Researcher: The target is a DUF559 domain-containing protein from Alphaproteobacteria, or possibly one domain of it: MTHEGTVSRARILRRALTPPEARLWVHLRRRALGGLKFRRQHPAGVYVLDFYCAEAMLAVEVDGESHEGRGEHDARRTRWLAIQGIAVIRVSAEQVRVDLGEVLDFIADRARDRIRG

The starting binder is a nanobody, numbered sequentially rather than by an antibody scheme: EVQLVESGGGVVQPGGSLRLSCAASGFTFSDYIMSWVRQAPGKGPEWVSSIGKKGSLTLYADSVKGRFTISRDNSKNTLYLQMNSLRPEDTALYYCAREPYLGNDEGLGNFLKHSSQGTLVTVSS

Modelled complex:
Amino acid sequence: MTHEGTVSRARILRRALTPPEARLWVHLRRRALGGLKFRRQHPAGVYVLDFYCAEAMLAVEVDGESHEGRGEHDARRTRWLAIQGIAVIRVSAEQVRVDLGEVLDFIADRARDRIRG
Amino acid sequence: EVQLVESGGGVVQPGGSLRLSCAASGFTFSDYIMSWVRQAPGKGPEWVSSIGKKGSLTLYADSVKGRFTISRDNSKNTLYLQMNSLRPEDTALYYCAREPYLGNDEGLGNFLKHSSQGTLVTVSS
């Protein structure tokens, strides 16, 4: 009986934000983006979501970190999350660095659309 | 009032390229995130790509990453989709939309309220 829980990995990962994740988090924390509540490093099954808004069922992830973006893996993750009702916005570290305002606008617009359901 | 007119579709062989355009009017184009959505015969709508208001944020569905490039020209109120290395699976009616949602069917229902005719892309041998 082997129990390698995603919870253990989530605890470890919650302690380390990359610079682009930290930059994004400053604007997501404490309901700073349109009053939306985001949690960081949220566990979901075998996955850990970089940022998650439960009210909108919306995850936001910064590409280029430890995930090693492979098309098949990312597609499988997105499909699994969609079955759970969770939409995923995946942005690059470069996009967060050079145009944070557009990233934030996109996140807010998507979250509002999902909440109005 | 709000109008989005797609063009540039056609019939191409696998491996070919097409460039789609979407002419926008009736609203301040530069204030909106824009998206491309496609609908294959007999299937529901599928998000393809989105672009931020200034054109620097670009997002793609995994099925088109590396092959498709979204862009916009805010001075011409026009959205573009460059499609390279086309496959038969890309055959669909392509629409542009002001809606930002991407990745599941729930958001795409609102897309249809603002879509027009779309532009047909057929990739066949």

Where does it sit?

Modeller: Mainly against a helical face of the target. Binder Ile33, Ser50, Leu57, Leu59, Pro100 and Leu102 surround target Phe106, while binder residues between Lys54 and Thr58 hydrogen-bond to target Gln95, Asp99 and Glu102. All structures and effects here are computed predictions, plausible but unconfirmed by experiment.

Researcher: Each step is compared with the best design so far, the reference. What does K54N do to the starting binder?

Modeller: It is expected to hurt. Both residues touch target Glu102 and hydrogen-bond to it through the backbone, so the contacts don't explain why. Losing a positive charge near an acidic patch may matter.

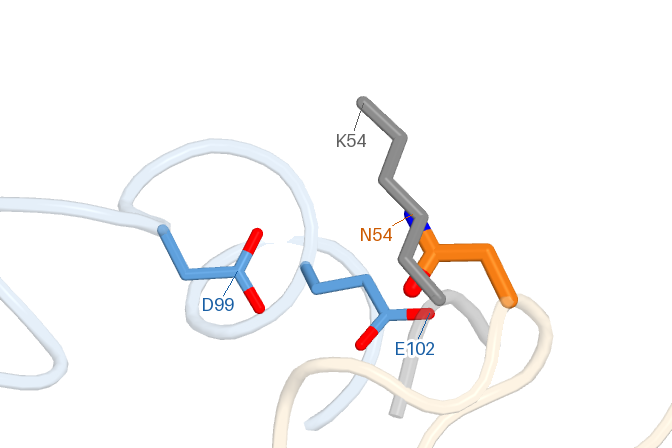
K54N near target Asp99 and Glu102, with the old side chain gray, the new one orange and target residues blue. Only one of the repeated predictions is pictured each time, with dashes for its possible hydrogen bonds; the discussion ignores those that don't recur across predictions.

Researcher: And K53Y, next door?

Modeller: Predicted binding is greatly reduced. Binder Lys53 only grazes target Glu102, yet with tyrosine the nanobody has no reliable placement. A bulky, uncharged ring may suit these acidic surroundings poorly.

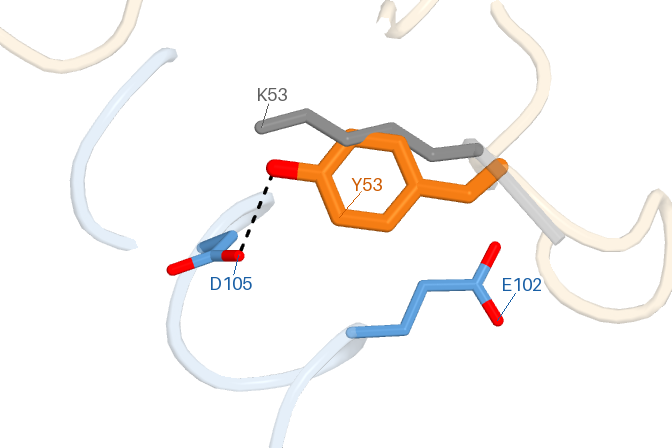
K53Y beside target Glu102 and Asp105.

Researcher: What about L59N?

Modeller: The calculation strongly disfavors it. Binder Leu59 rests against target Phe106, and the variant finds no convincing pose. A polar amide is probably a poor substitute for leucine against an aromatic ring.

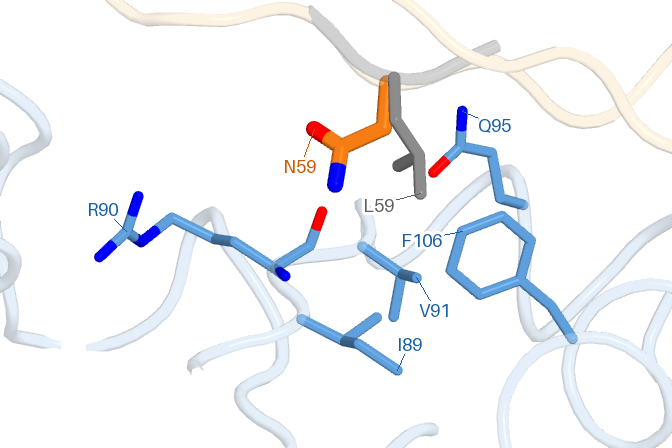
L59N laid onto the reference pose, with target Arg90, Gln95 and Phe106 among the residues shown.

Researcher: How does L57R fare?

Modeller: It gives a far poorer predicted binder. Binder Leu57 nestles among target Gln95, Glu102, Val103 and Phe106, its backbone bonding to Glu102. With arginine the binding mode is uncertain, presumably because a long, charged side chain fits badly in that partly nonpolar niche.

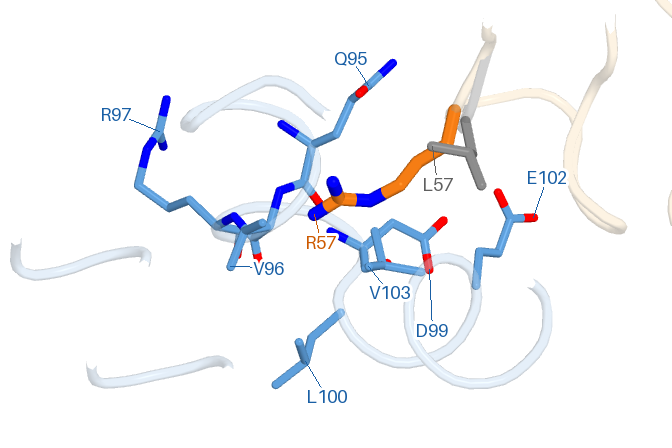
L57R laid onto the reference pose, amid target residues including Gln95, Glu102 and Val103.

Researcher: What happens with E106P?

Modeller: Predicted binding is improved, and this becomes the reference. Binder Glu106 has no steady partner, whereas proline leans on target Arg114. Proline also restricts the backbone, which may steady this long binder loop.

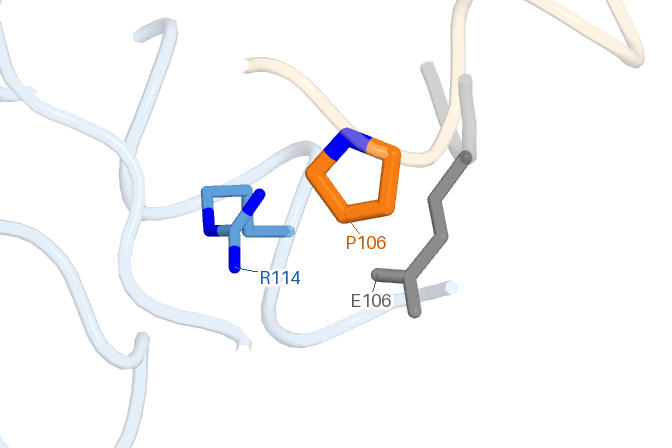
E106P with target Arg114.

Researcher: With Pro106 in the binder, what does N104D do?

Modeller: It is predicted to be deleterious. Binder Asn104 lies against target Thr78, Ala82 and Ala87 and hydrogen-bonds to the backbone of Ile86 and Val88. Aspartate merely brushes Ala82, perhaps because it adds a charge and lacks the amide's hydrogen-bond donor.

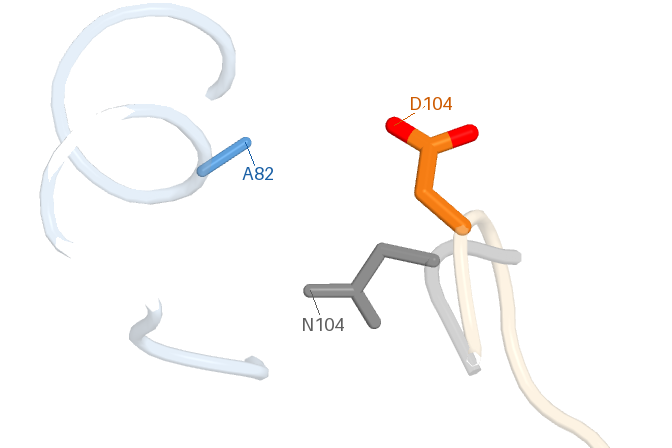
N104D near target Ala82, with the old binder laid onto the new pose.

Researcher: And N104F at the same position?

Modeller: That is also expected to hurt. Phenylalanine keeps none of asparagine's contacts, suggesting that this spot prefers a small, neutral polar group. The pose shifts too: binder Ile33 and Lys53 move from target Asp109 to Asp105, binder Glu99 pairs with target Arg110, and binder Ser56 loses its hydrogen bond to target Glu102.

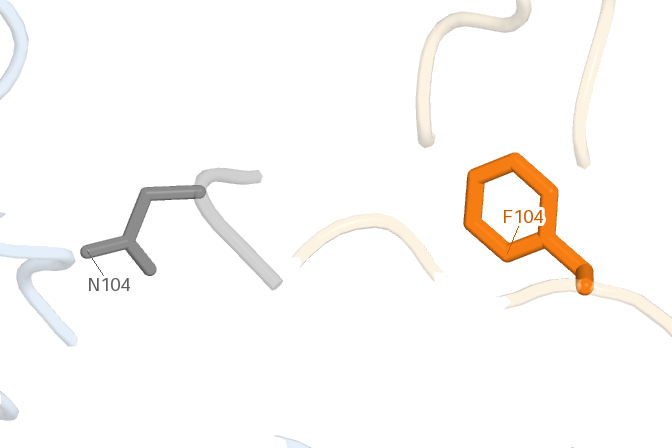
N104F, with the old binder laid onto the new pose and no target residue close enough to draw.

Researcher: What does T58I do?

Modeller: Predicted binding is reduced. The backbone hydrogen bond to target Gln95 survives, but the nanobody shifts. Binder Ile33 and Lys53 leave target Asp109, and binder Pro100 leaves target Phe106. New contacts with target Glu102, Asp105 and Arg110 apparently don't compensate.

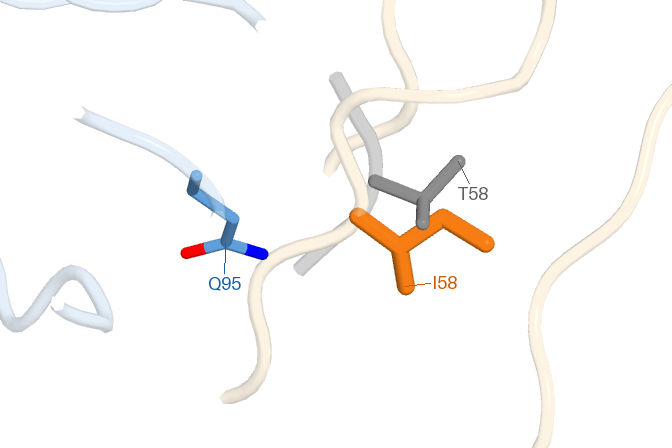
T58I beside target Gln95.

Researcher: How about P106D?

Modeller: The calculation disfavors it, so proline stays. Aspartate gives up the contact with target Arg114, and binder Pro100 stops packing against target Phe106 and Arg110. That fits the idea that proline at binder position 106 supports the loop better than an acidic residue does.

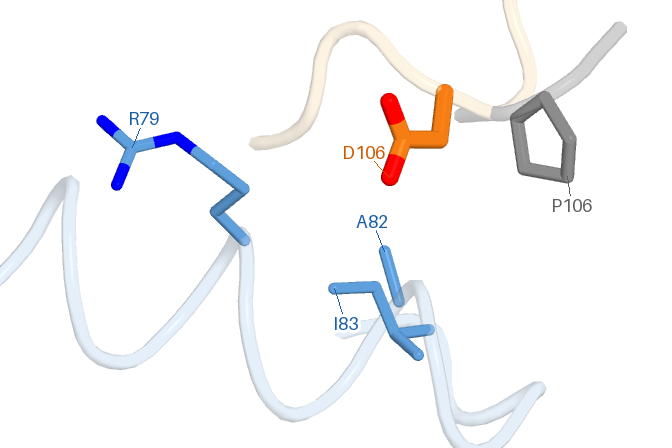
P106D near target Arg79, Ala82 and Ile83, with the old binder laid onto the new pose.

Researcher: What about P100L?

Modeller: This variant is a poorer predicted binder. Binder Pro100 touches target Phe106 and Arg110, with a backbone hydrogen bond to the latter. Leucine holds no lasting contact and may be too large for the space.

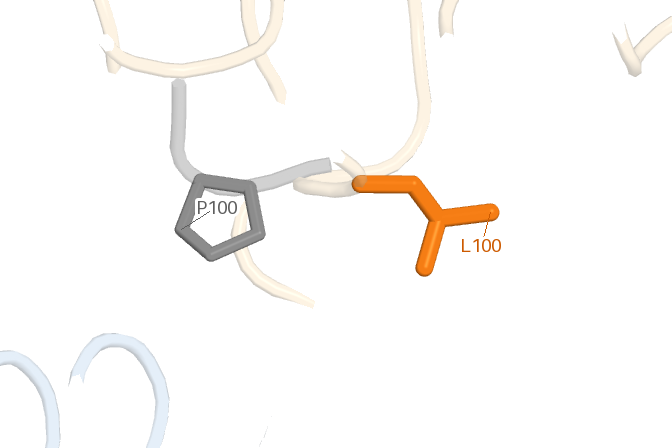
P100L, with the old binder laid onto the new pose and no target residue near enough to show.

Researcher: And K53R?

Modeller: It is predicted to be neutral, so lysine stays. In the reference, binder Lys53 forms a salt bridge with target Asp109; arginine reaches both Asp105 and Asp109. The positive charge seems to matter more than the extra partner.

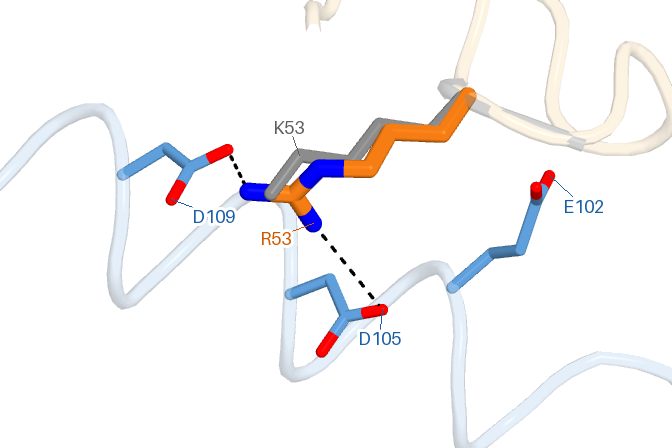
K53R with target Glu102, Asp105 and Asp109.

Researcher: What comes of L102V?

Modeller: It is expected to help and is carried forward. Valine keeps leucine's contacts with target Ile89 and Phe106 and adds Val88. Binder Pro100 also gains target Asp109, and binder Pro106 gains target Ile86, so the shorter side chain may let the loop settle closer.

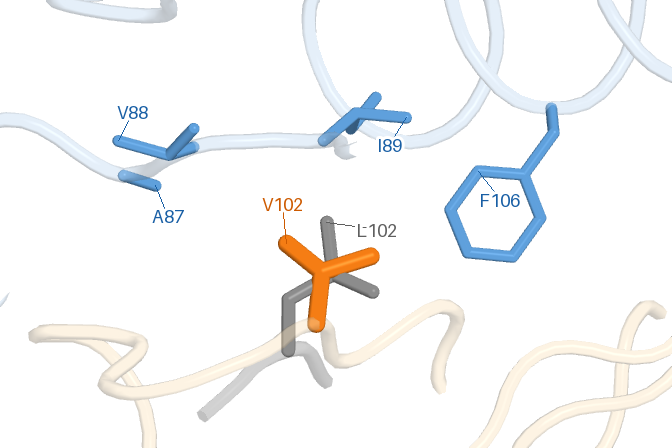
L102V among target Ala87, Val88, Ile89 and Phe106.

Researcher: What do E99R and P100A do together?

Modeller: The pair is favored by the calculation and joins the reference. Binder Glu99 sits near the like charge of target Asp113, and arginine turns that into a salt bridge. Binder Ala100 keeps proline's packing on target Phe106 and Arg110, drops Asp109, and bonds to Arg110 through its backbone. Elsewhere, binder Lys53 switches from target Asp109 to Asp105, and binder Asn104 gains target Arg79. The charge reversal is a plausible cause, but this step doesn't separate the mutations.

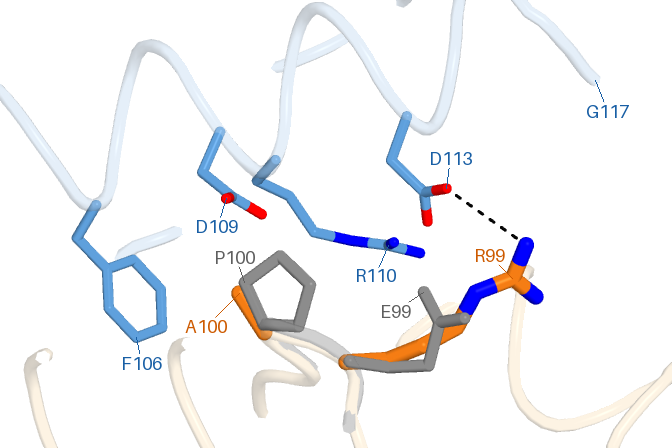
E99R and P100A, with target residues including Phe106, Arg110 and Asp113.

Researcher: And L59N combined with G107A?

Modeller: Predicted binding is sharply reduced. Binder Asn59 only skims target Arg90 and Phe106, replacing leucine's packing on the ring. Binder Ala107 loses glycine's faint contacts with target Arg110 and Arg114, and other contacts with target Thr78, Val88 and Asp99 go too. Given its earlier effect alone, L59N could account for this; the share of G107A is unknown.

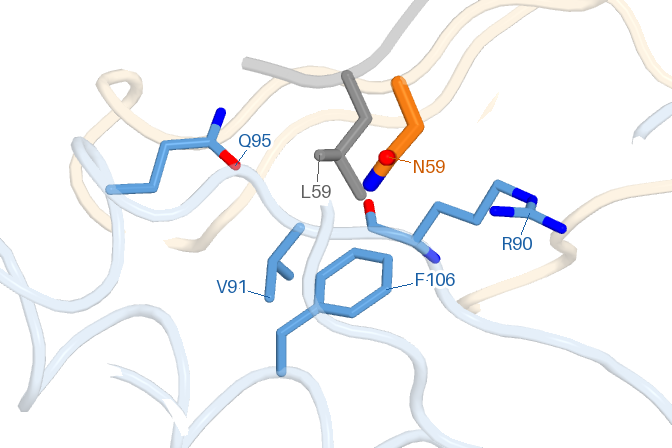
L59N near target Arg90, Val91, Gln95 and Phe106.

Researcher: What about I33A with A100P?

Modeller: Predicted binding is essentially unchanged, and neither is kept. Binder Ala33 still touches target Phe106 but loses Asp109, which binder Pro100 and Lys53 pick up. This hints that binder Arg99 drives the earlier gain, though the two mutations here could offset each other.

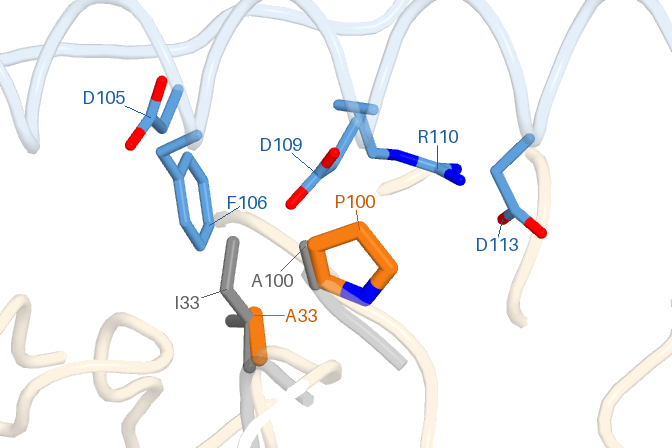
I33A and A100P, with target residues including Phe106, Asp109 and Arg110.

Researcher: How do K53I and L57G fare together?

Modeller: They are predicted to be highly deleterious. No dependable pose remains. Isoleucine cannot make binder Lys53's salt bridge to target Asp105, and glycine removes the leucine side chain that lies against target Val103 and Phe106. Either loss, or both, could be responsible.

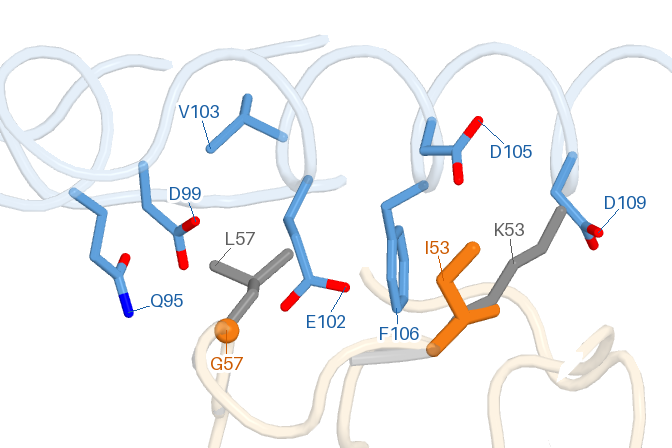
K53I and L57G laid onto the reference pose, with target residues including Glu102, Val103, Asp105 and Phe106.

Researcher: And S56T?

Modeller: The calculation has no real preference, so serine stays. Threonine also carries a hydroxyl and keeps the side-chain hydrogen bonds to target Asp99 and Glu102. A backbone bond to Glu102 disappears, as does binder Asn104's contact with target Arg79, at no evident cost.

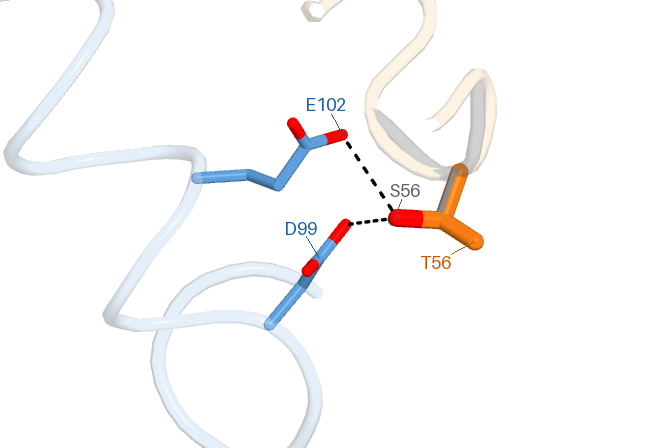
S56T beside target Asp99 and Glu102.

Researcher: Which design is best overall?

Modeller: The one carrying E99R, P100A, L102V and E106P. It is a far better predicted binder than the start, with a confidently modelled interface. Its sequence is: EVQLVESGGGVVQPGGSLRLSCAASGFTFSDYIMSWVRQAPGKGPEWVSSIGKKGSLTLYADSVKGRFTISRDNSKNTLYLQMNSLRPEDTALYYCARRAYVGNDPGLGNFLKHSSQGTLVTVSS

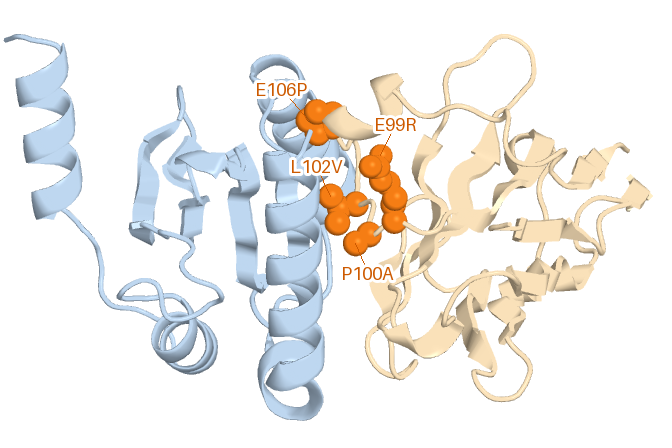
The whole final complex, with the target pale blue, the binder pale orange and side chains that differ from the start as orange spheres.

Researcher: So what does this target want from a binder?

Modeller: The predictions favor nonpolar cover around target Phe106, particularly from binder Leu57 and Leu59, with a compact Val102 also reaching the target strand at Val88 and Ile89.

Around that core, they favor complementing the target's acidic residues. That means lysine or arginine at binder position 53 for target Asp105 or Asp109, binder Lys54 near target Glu102, a hydroxyl at binder position 56 for target Asp99 and Glu102, and probably binder Arg99 opposite target Asp113.

In the binder's long loop, they prefer alanine or proline at 100, asparagine at 104 and proline at 106. In the final model, that asparagine lies against target Thr78 and Arg79, and binder Pro106 against target Ala82 and Gly85 to Ala87.

The binder changes to avoid, on these predictions, are polar or charged replacements for Leu57 and Leu59, loss of positive charge at 53 or 54, isoleucine for Thr58, bulky side chains at 100 or 104, and acidic ones at 104 or 106.